# Reading a minibinder's interface with THEM4

A phenylalanine at the end of a strand stands out in this site on the acyl-coenzyme A thioesterase THEM4. The starting 64-residue minibinder pairs its second strand with that target strand and reaches the ring from both this strand and its first helix.

Target: MEDDNYCFVCGEKNPHGLHLNFSFEEGKAFAELVTQKTHQGYKNIVHGGIISTLIDEAMVKTALLQGIPAITAEITVRFKNPLMVGERATVTATIEKMNKKIIETSAVVKKTDNTLIAEGHAKLLRQD

Starting binder: NKSDVYRLIANVGRKKVFFLFPEDALLLAFELAAFLRRIAPDVEITIYRPDGSVLATYRATARQ

A model of the two together, with the target as the first chain:
Amino acid sequence: MEDDNYCFVCGEKNPHGLHLNFSFEEGKAFAELVTQKTHQGYKNIVHGGIISTLIDEAMVKTALLQGIPAITAEITVRFKNPLMVGERATVTATIEKMNKKIIETSAVVKKTDNTLIAEGHAKLLRQD
Amino acid sequence: NKSDVYRLIANVGRKKVFFLFPEDALLLAFELAAFLRRIAPDVEITIYRPDGSVLATYRATARQ
Repeated sequence: MEDDNYCFVCGEKNPHGLHLNFSFEEGKAFAELVTQKTHQGYKNIVHGGIISTLIDEAMVKTALLQGIPAITAEITVRFKNPLMVGERATVTATIEKMNKKIIETSAVVKKTDNTLIAEGHAKLLRQD
Repeated sequence: NKSDVYRLIANVGRKKVFFLFPEDALLLAFELAAFLRRIAPDVEITIYRPDGSVLATYRATARQ
């Protein structure tokens, strides 16, 4: 399988990787991140690459944590509000639809005050 | 088609990634493009204006 994954979270070589621990319950994957200076893009704003990586990983985890190997074929990330360095964020993902070949997923990234930072949608290709 | 967002479309191999930015966040779109090209040298990126016209394109880079 080609690993053309440019996802920061998935790269084991990247010492700055997020290495988040996802929990999975009732069809939802969940993780929390406290953002740090190394996640910065513009001054004090968390880089959009970090946000998109959270979203992609969360959606893949909804399948992987159920024992379904899958790769992302298509992903859309819609940015809503900036996330500032030092703020806590949660990502939550769920499966919207699934058949024998495709899993459609969604995810949201929110702050502790419930501000929507970004949302994502993906089509995953099953590998089983 | 017309929208109220800037769209960044990235293709890496067979993977398609879409990023949608509100109109006041264009600089974040350019920042993301630069980041993607750094971590995935084979990425091809097109950024579209809300009216659907092309704002910028980035071809795959030769990385060492």

All structures and changes in binding here come from computation, not measurement. Each trial makes substitutions in the reference, the best binder so far. Residues belong to the binder unless marked as the target's.

## The paired strands and neighboring helix

Trial 1. K16 forms backbone hydrogen bonds with target A73 and I75. Does K16→R sacrifice binding strength?

Prediction: No, strength is roughly preserved, and the reference stays. Arginine keeps the same bonds, which need no particular side chain.

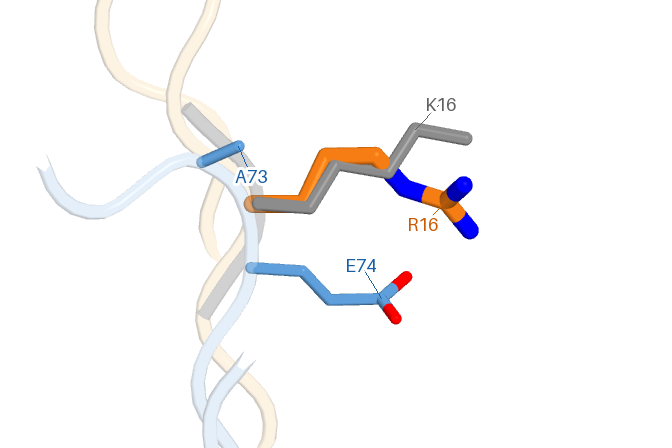
K16→R beside target A73 and E74, with the old side chain gray, the new one orange and target residues blue. Here and below, any dashes link polar atoms that lie close in one sampled model; only those that persist from model to model count as bonds in the text.

Trial 2. V17 rests against target I75. True or false: V17→L would cost some binding.

Prediction: False; binding improves greatly, making this the reference. Leucine also touches target I75, while K15 loses its salt bridge to target D56. These contacts do not explain the gain.

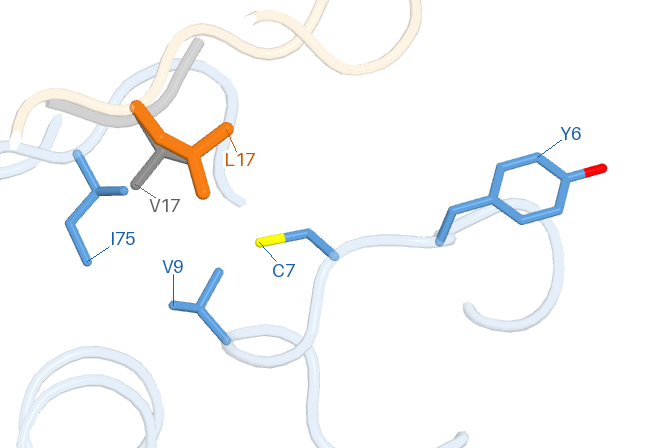
V17→L with target Y6, C7, V9 and I75.

Trial 3. L20 touches target R78 and pairs with the target backbone, F21 meets target F79, and F35 meets target F8, H47 and G49. Could L20→D + F21→A + F35→A weaken the interaction?

Prediction: Yes, it likely weakens it severely. No reliable pose emerges. Lost hydrophobic surface is a plausible cause, though no substitution is isolated.

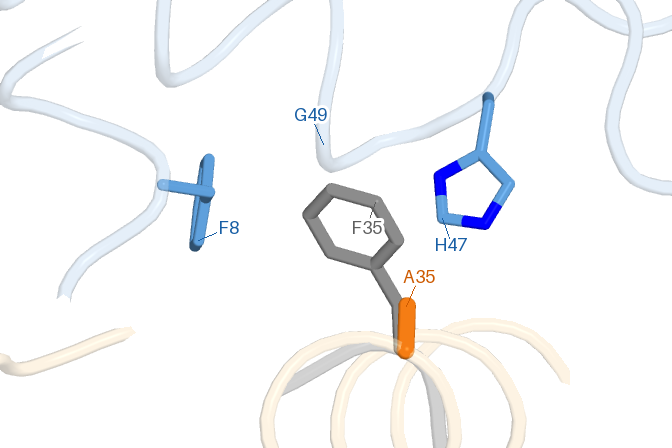
F35→A overlaid on the reference pose, near target F8, H47 and G49.

Trial 4. K15 contacts target N5 and T72, K16 pairs with the target backbone, and F21 touches target F79. Is K15→R + K16→R + F21→I an improvement?

Prediction: Yes, and it becomes the reference. The pose shifts: R15 bonds to target T72's backbone, R16 forms a salt bridge with target E74, and I21 only grazes target F79. In the helix, L28 reaches target F79, while E31 and L32 reach target G48. This closer seating may contribute.

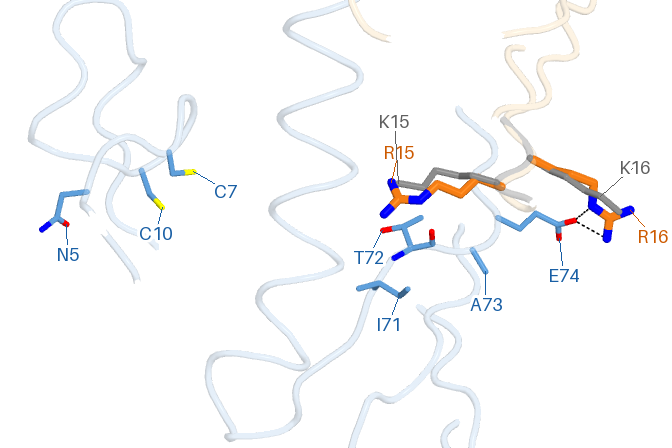
K15→R and K16→R near target N5, T72, A73 and E74.

## The helix and the target's glycines

Trial 5. E31 hydrogen-bonds to the backbone of target Y42 and G48 and lies against target Y42 and H47. How does E31→A look for binding?

Prediction: Poor; binding deteriorates sharply, leaving the pose uncertain. Alanine's side chain cannot accept hydrogen bonds, so the helix probably loses an anchor.

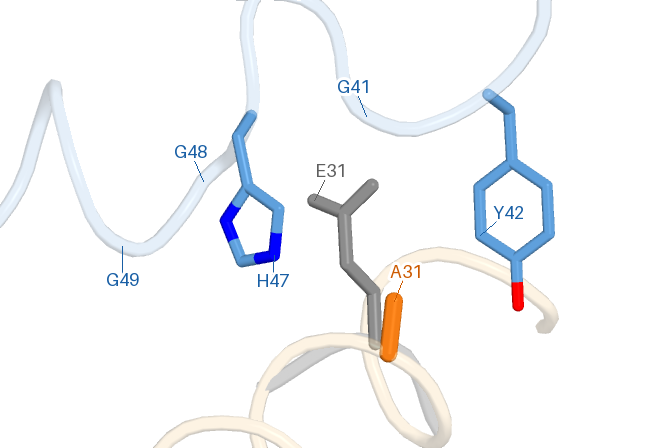
E31→A overlaid on the reference pose, near target Y42, H47 and G48.

Trial 6. F18 covers target E74 and T76, while L32 touches target G48 and F79. Does F18→T + L32→I sacrifice binding strength?

Prediction: No, strength is about preserved, and the reference stands. T18 retains backbone pairing and contact with target T76, and I32 keeps leucine's partners, although R16 loses target E74. The ring at 18 appears dispensable.

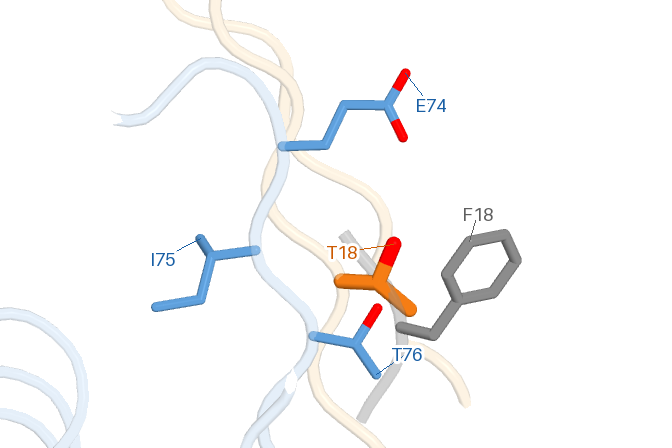
F18→T beside target E74, I75 and T76.

## Around target R78 and F79

Trial 7. F19 touches target V77 and F79, L20 lies across target T76 and R78, and F30 brushes target Y42. True or false: F19→Q + L20→M + F30→Y would cost some binding.

Prediction: True, much binding is lost, and no dependable pose remains. Polar glutamine may suit F19's hydrophobic neighbors poorly, but the other substitutions could contribute.

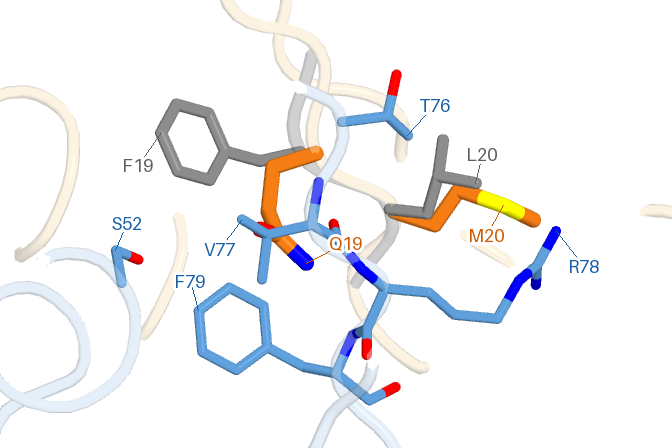
F19→Q and L20→M overlaid on the reference pose, near target V77, R78 and F79.

Trial 8. L20 spans target T76 and R78, and L32 meets target G48 and F79. Could L20→E + L32→T weaken the interaction?

Prediction: Yes, it likely weakens it greatly. E20 gains a salt bridge to target R78 but leaves target T76, T32 hardly reaches target F79, and E31 loses target H47 and G48. The charge pair apparently cannot offset these losses.

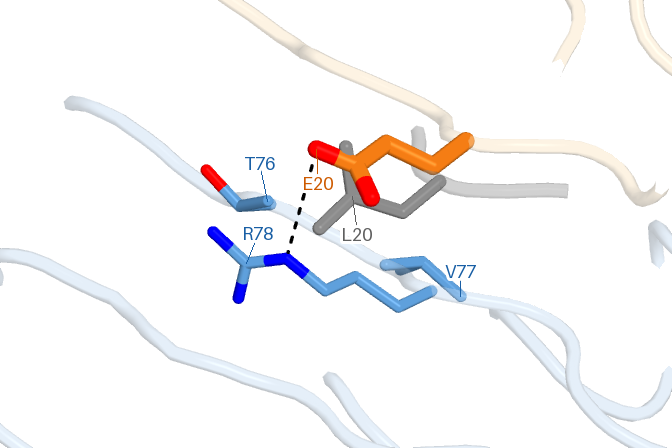
L20→E beside target T76, V77 and R78.

Trial 9. Loop residue D4 skims target R78, which L20 contacts along with target T76. Is D4→E + L20→G an improvement on the reference?

Prediction: No, a large step backward. E4 makes no lasting contact, G20 keeps only backbone bonds, and R16 loses its salt bridge. Glycine probably removes useful packing and loosens the strand.

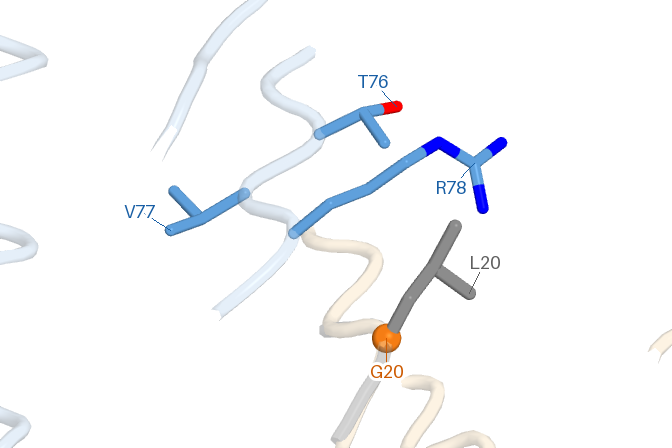
L20→G beside target T76, V77 and R78.

Trial 10. V5, in the first strand, grazes target R78; L17 touches target I75; L20 covers target T76 and R78. How does V5→Y + L17→G + L20→S look for binding?

Prediction: Poor; binding falls steeply. Y5 hydrogen-bonds to target K80, but G17 scarcely meets target I75, S20 loses target T76, and L32 loses target G48. Reduced packing likely outweighs the added bond.

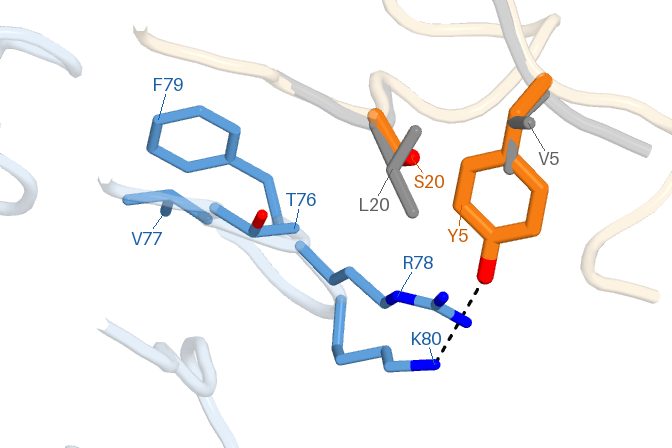
V5→Y and L20→S near target T76, R78 and K80.

## Around target A73 to T76

Trial 11. L17 sits against target I75, and F18 against target E74 and T76. Does L17→V + F18→I sacrifice binding strength?

Prediction: No, strength improves, and this becomes the reference. V17 holds target I75 and I18 holds target T76, while R15 adds packing with target T72 and F19 with target S52. Beta-branched residues favor strands, which may help. However, leucine beat valine in trial 2, so the preference at 17 may depend on its neighbors.

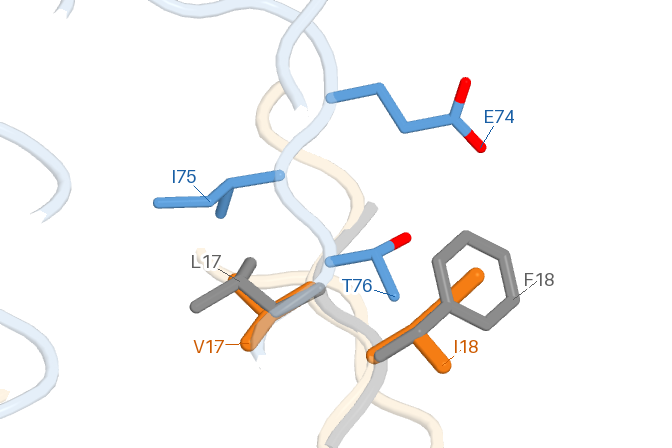
L17→V and F18→I beside target E74, I75 and T76.

Trial 12. V17 contacts target I75. True or false: V17→E would cost some binding.

Prediction: True, binding is lost. E17 still touches target I75, I18 gains target E74, and P22 loses target K80. A carboxylate is probably uncomfortable against a hydrophobic partner.

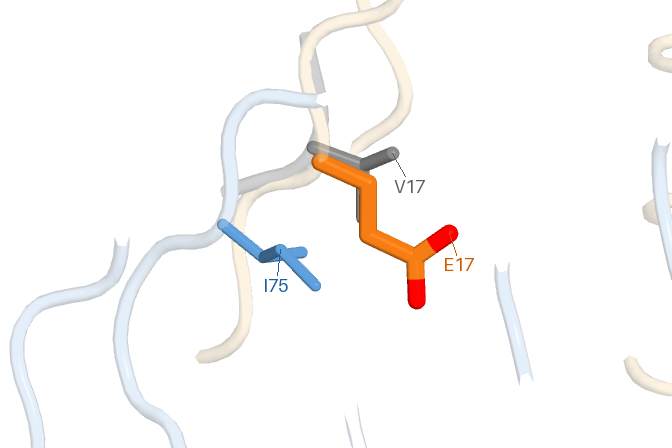
V17→E beside target I75.

Trial 13. Loop residue R14 makes only glancing contact with target A73. Could R14→T weaken the interaction?

Prediction: Unlikely; it should stay similar, leaving the reference unchanged. Threonine's contact is equally faint, suggesting a peripheral position.

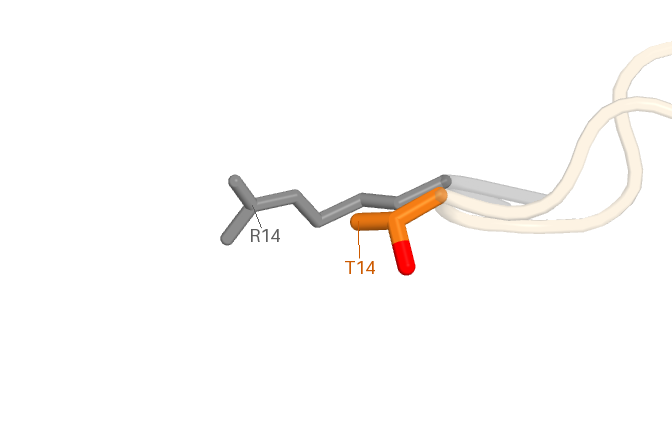
R14→T, with no target residue near enough to draw.

## Across the strand and helix

Trial 14. I18 touches target T76, and F35 rests on target H47 and G49. Is I18→T + F35→A an improvement?

Prediction: No, a major step backward. T18 keeps isoleucine's contacts, but A35 hardly reaches target H47, R16 loses target E74, and E31 loses its bond to target Y42. Since trial 6 tolerates T18, the missing ring is the likelier cause.

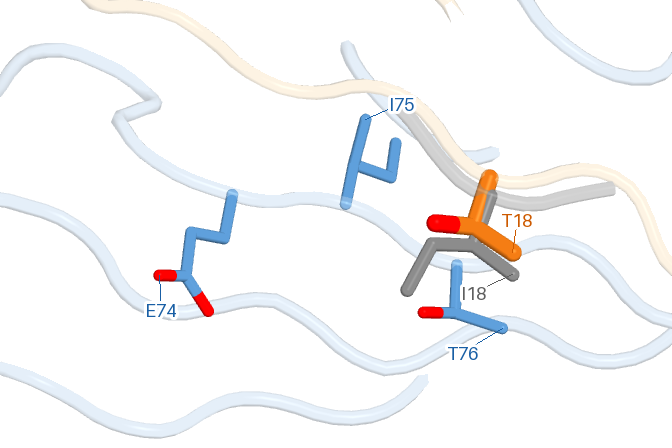
I18→T beside target E74, I75 and T76.

Trial 15. R16 pairs with the target backbone and forms a salt bridge with target E74. How does R16→K look for binding?

Prediction: Unremarkable, with binding essentially unchanged and the reference retained. Lysine keeps the pairing and touches target E74 without the bridge, which therefore seems to add little.

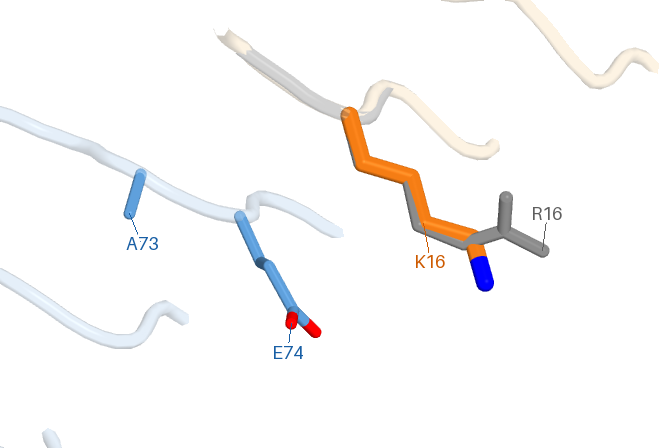
R16→K beside target A73 and E74.

Trial 16. I18 meets target T76, and E31 bonds to the backbone of target Y42 and G48. Does I18→L + E31→H sacrifice binding strength?

Prediction: Yes, a great deal, and the binder cannot be placed reliably. Histidine probably cannot reproduce glutamate's hydrogen bonds, echoing trial 5, although L18 may contribute.

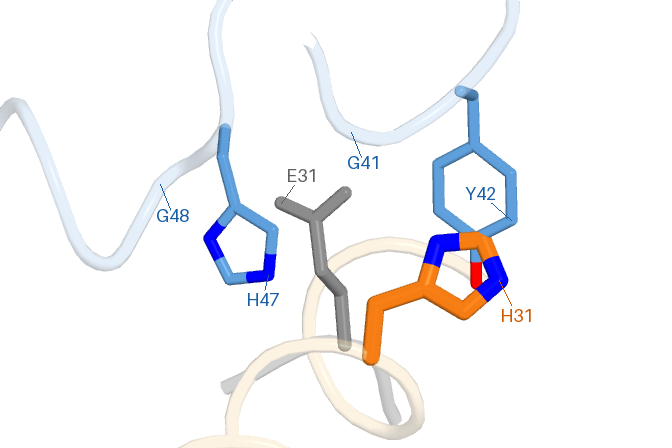
E31→H overlaid on the reference pose, near target Y42, H47 and G48.

Trial 17. I18 touches target T76; F19 meets target S52, V77 and F79; F35 covers target H47 and G49. True or false: I18→V + F19→H + F35→L would cost some binding.

Prediction: True, the loss is large, and the pose is unresolved. Replacing both phenylalanines likely disrupts packing, though the individual effects cannot be separated.

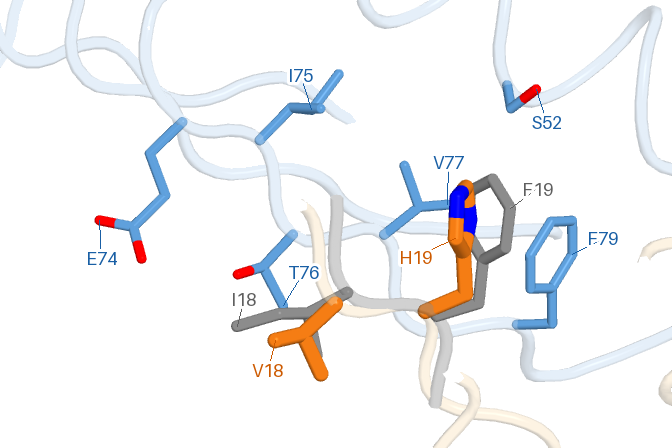
I18→V and F19→H overlaid on the reference pose, near target S52, T76, V77 and F79.

## The whole interface

The best design comes from trial 11 and is predicted to bind far better than the start, with a confidently modelled interface. It carries K15→R + K16→R + F18→I + F21→I.

Final binder: NKSDVYRLIANVGRRRVIFLIPEDALLLAFELAAFLRRIAPDVEITIYRPDGSVLATYRATARQ

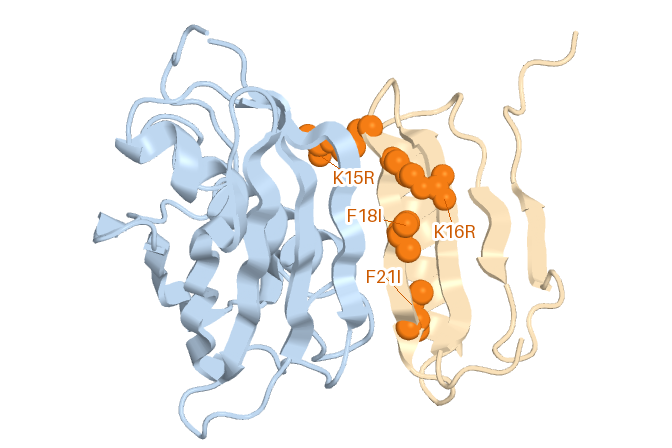
The final complex, with the target pale blue, the binder pale orange and side chains differing from the start as orange spheres.

The predictions favor a binder strand whose positions 16, 18 and 20 pair with the backbone of target A73, I75, V77 and F79. They prefer hydrophobic side chains along it: valine or leucine at 17, isoleucine at 18, phenylalanine at 19 and leucine at 20. In the helix, they favor E31 bonding to the target backbone, leucine or isoleucine at 32, and F35 against target H47 and G49. Evidence for 18, 19, 20, 32 and 35 comes only from combined substitutions.

Position 14 tolerates threonine, and 16 takes lysine or arginine. For predicted binding, avoid removing E31's carboxylate, placing an acid at 17, or trading the packing at 19, 20, 32 and 35 for smaller or polar side chains, even where a new salt bridge forms.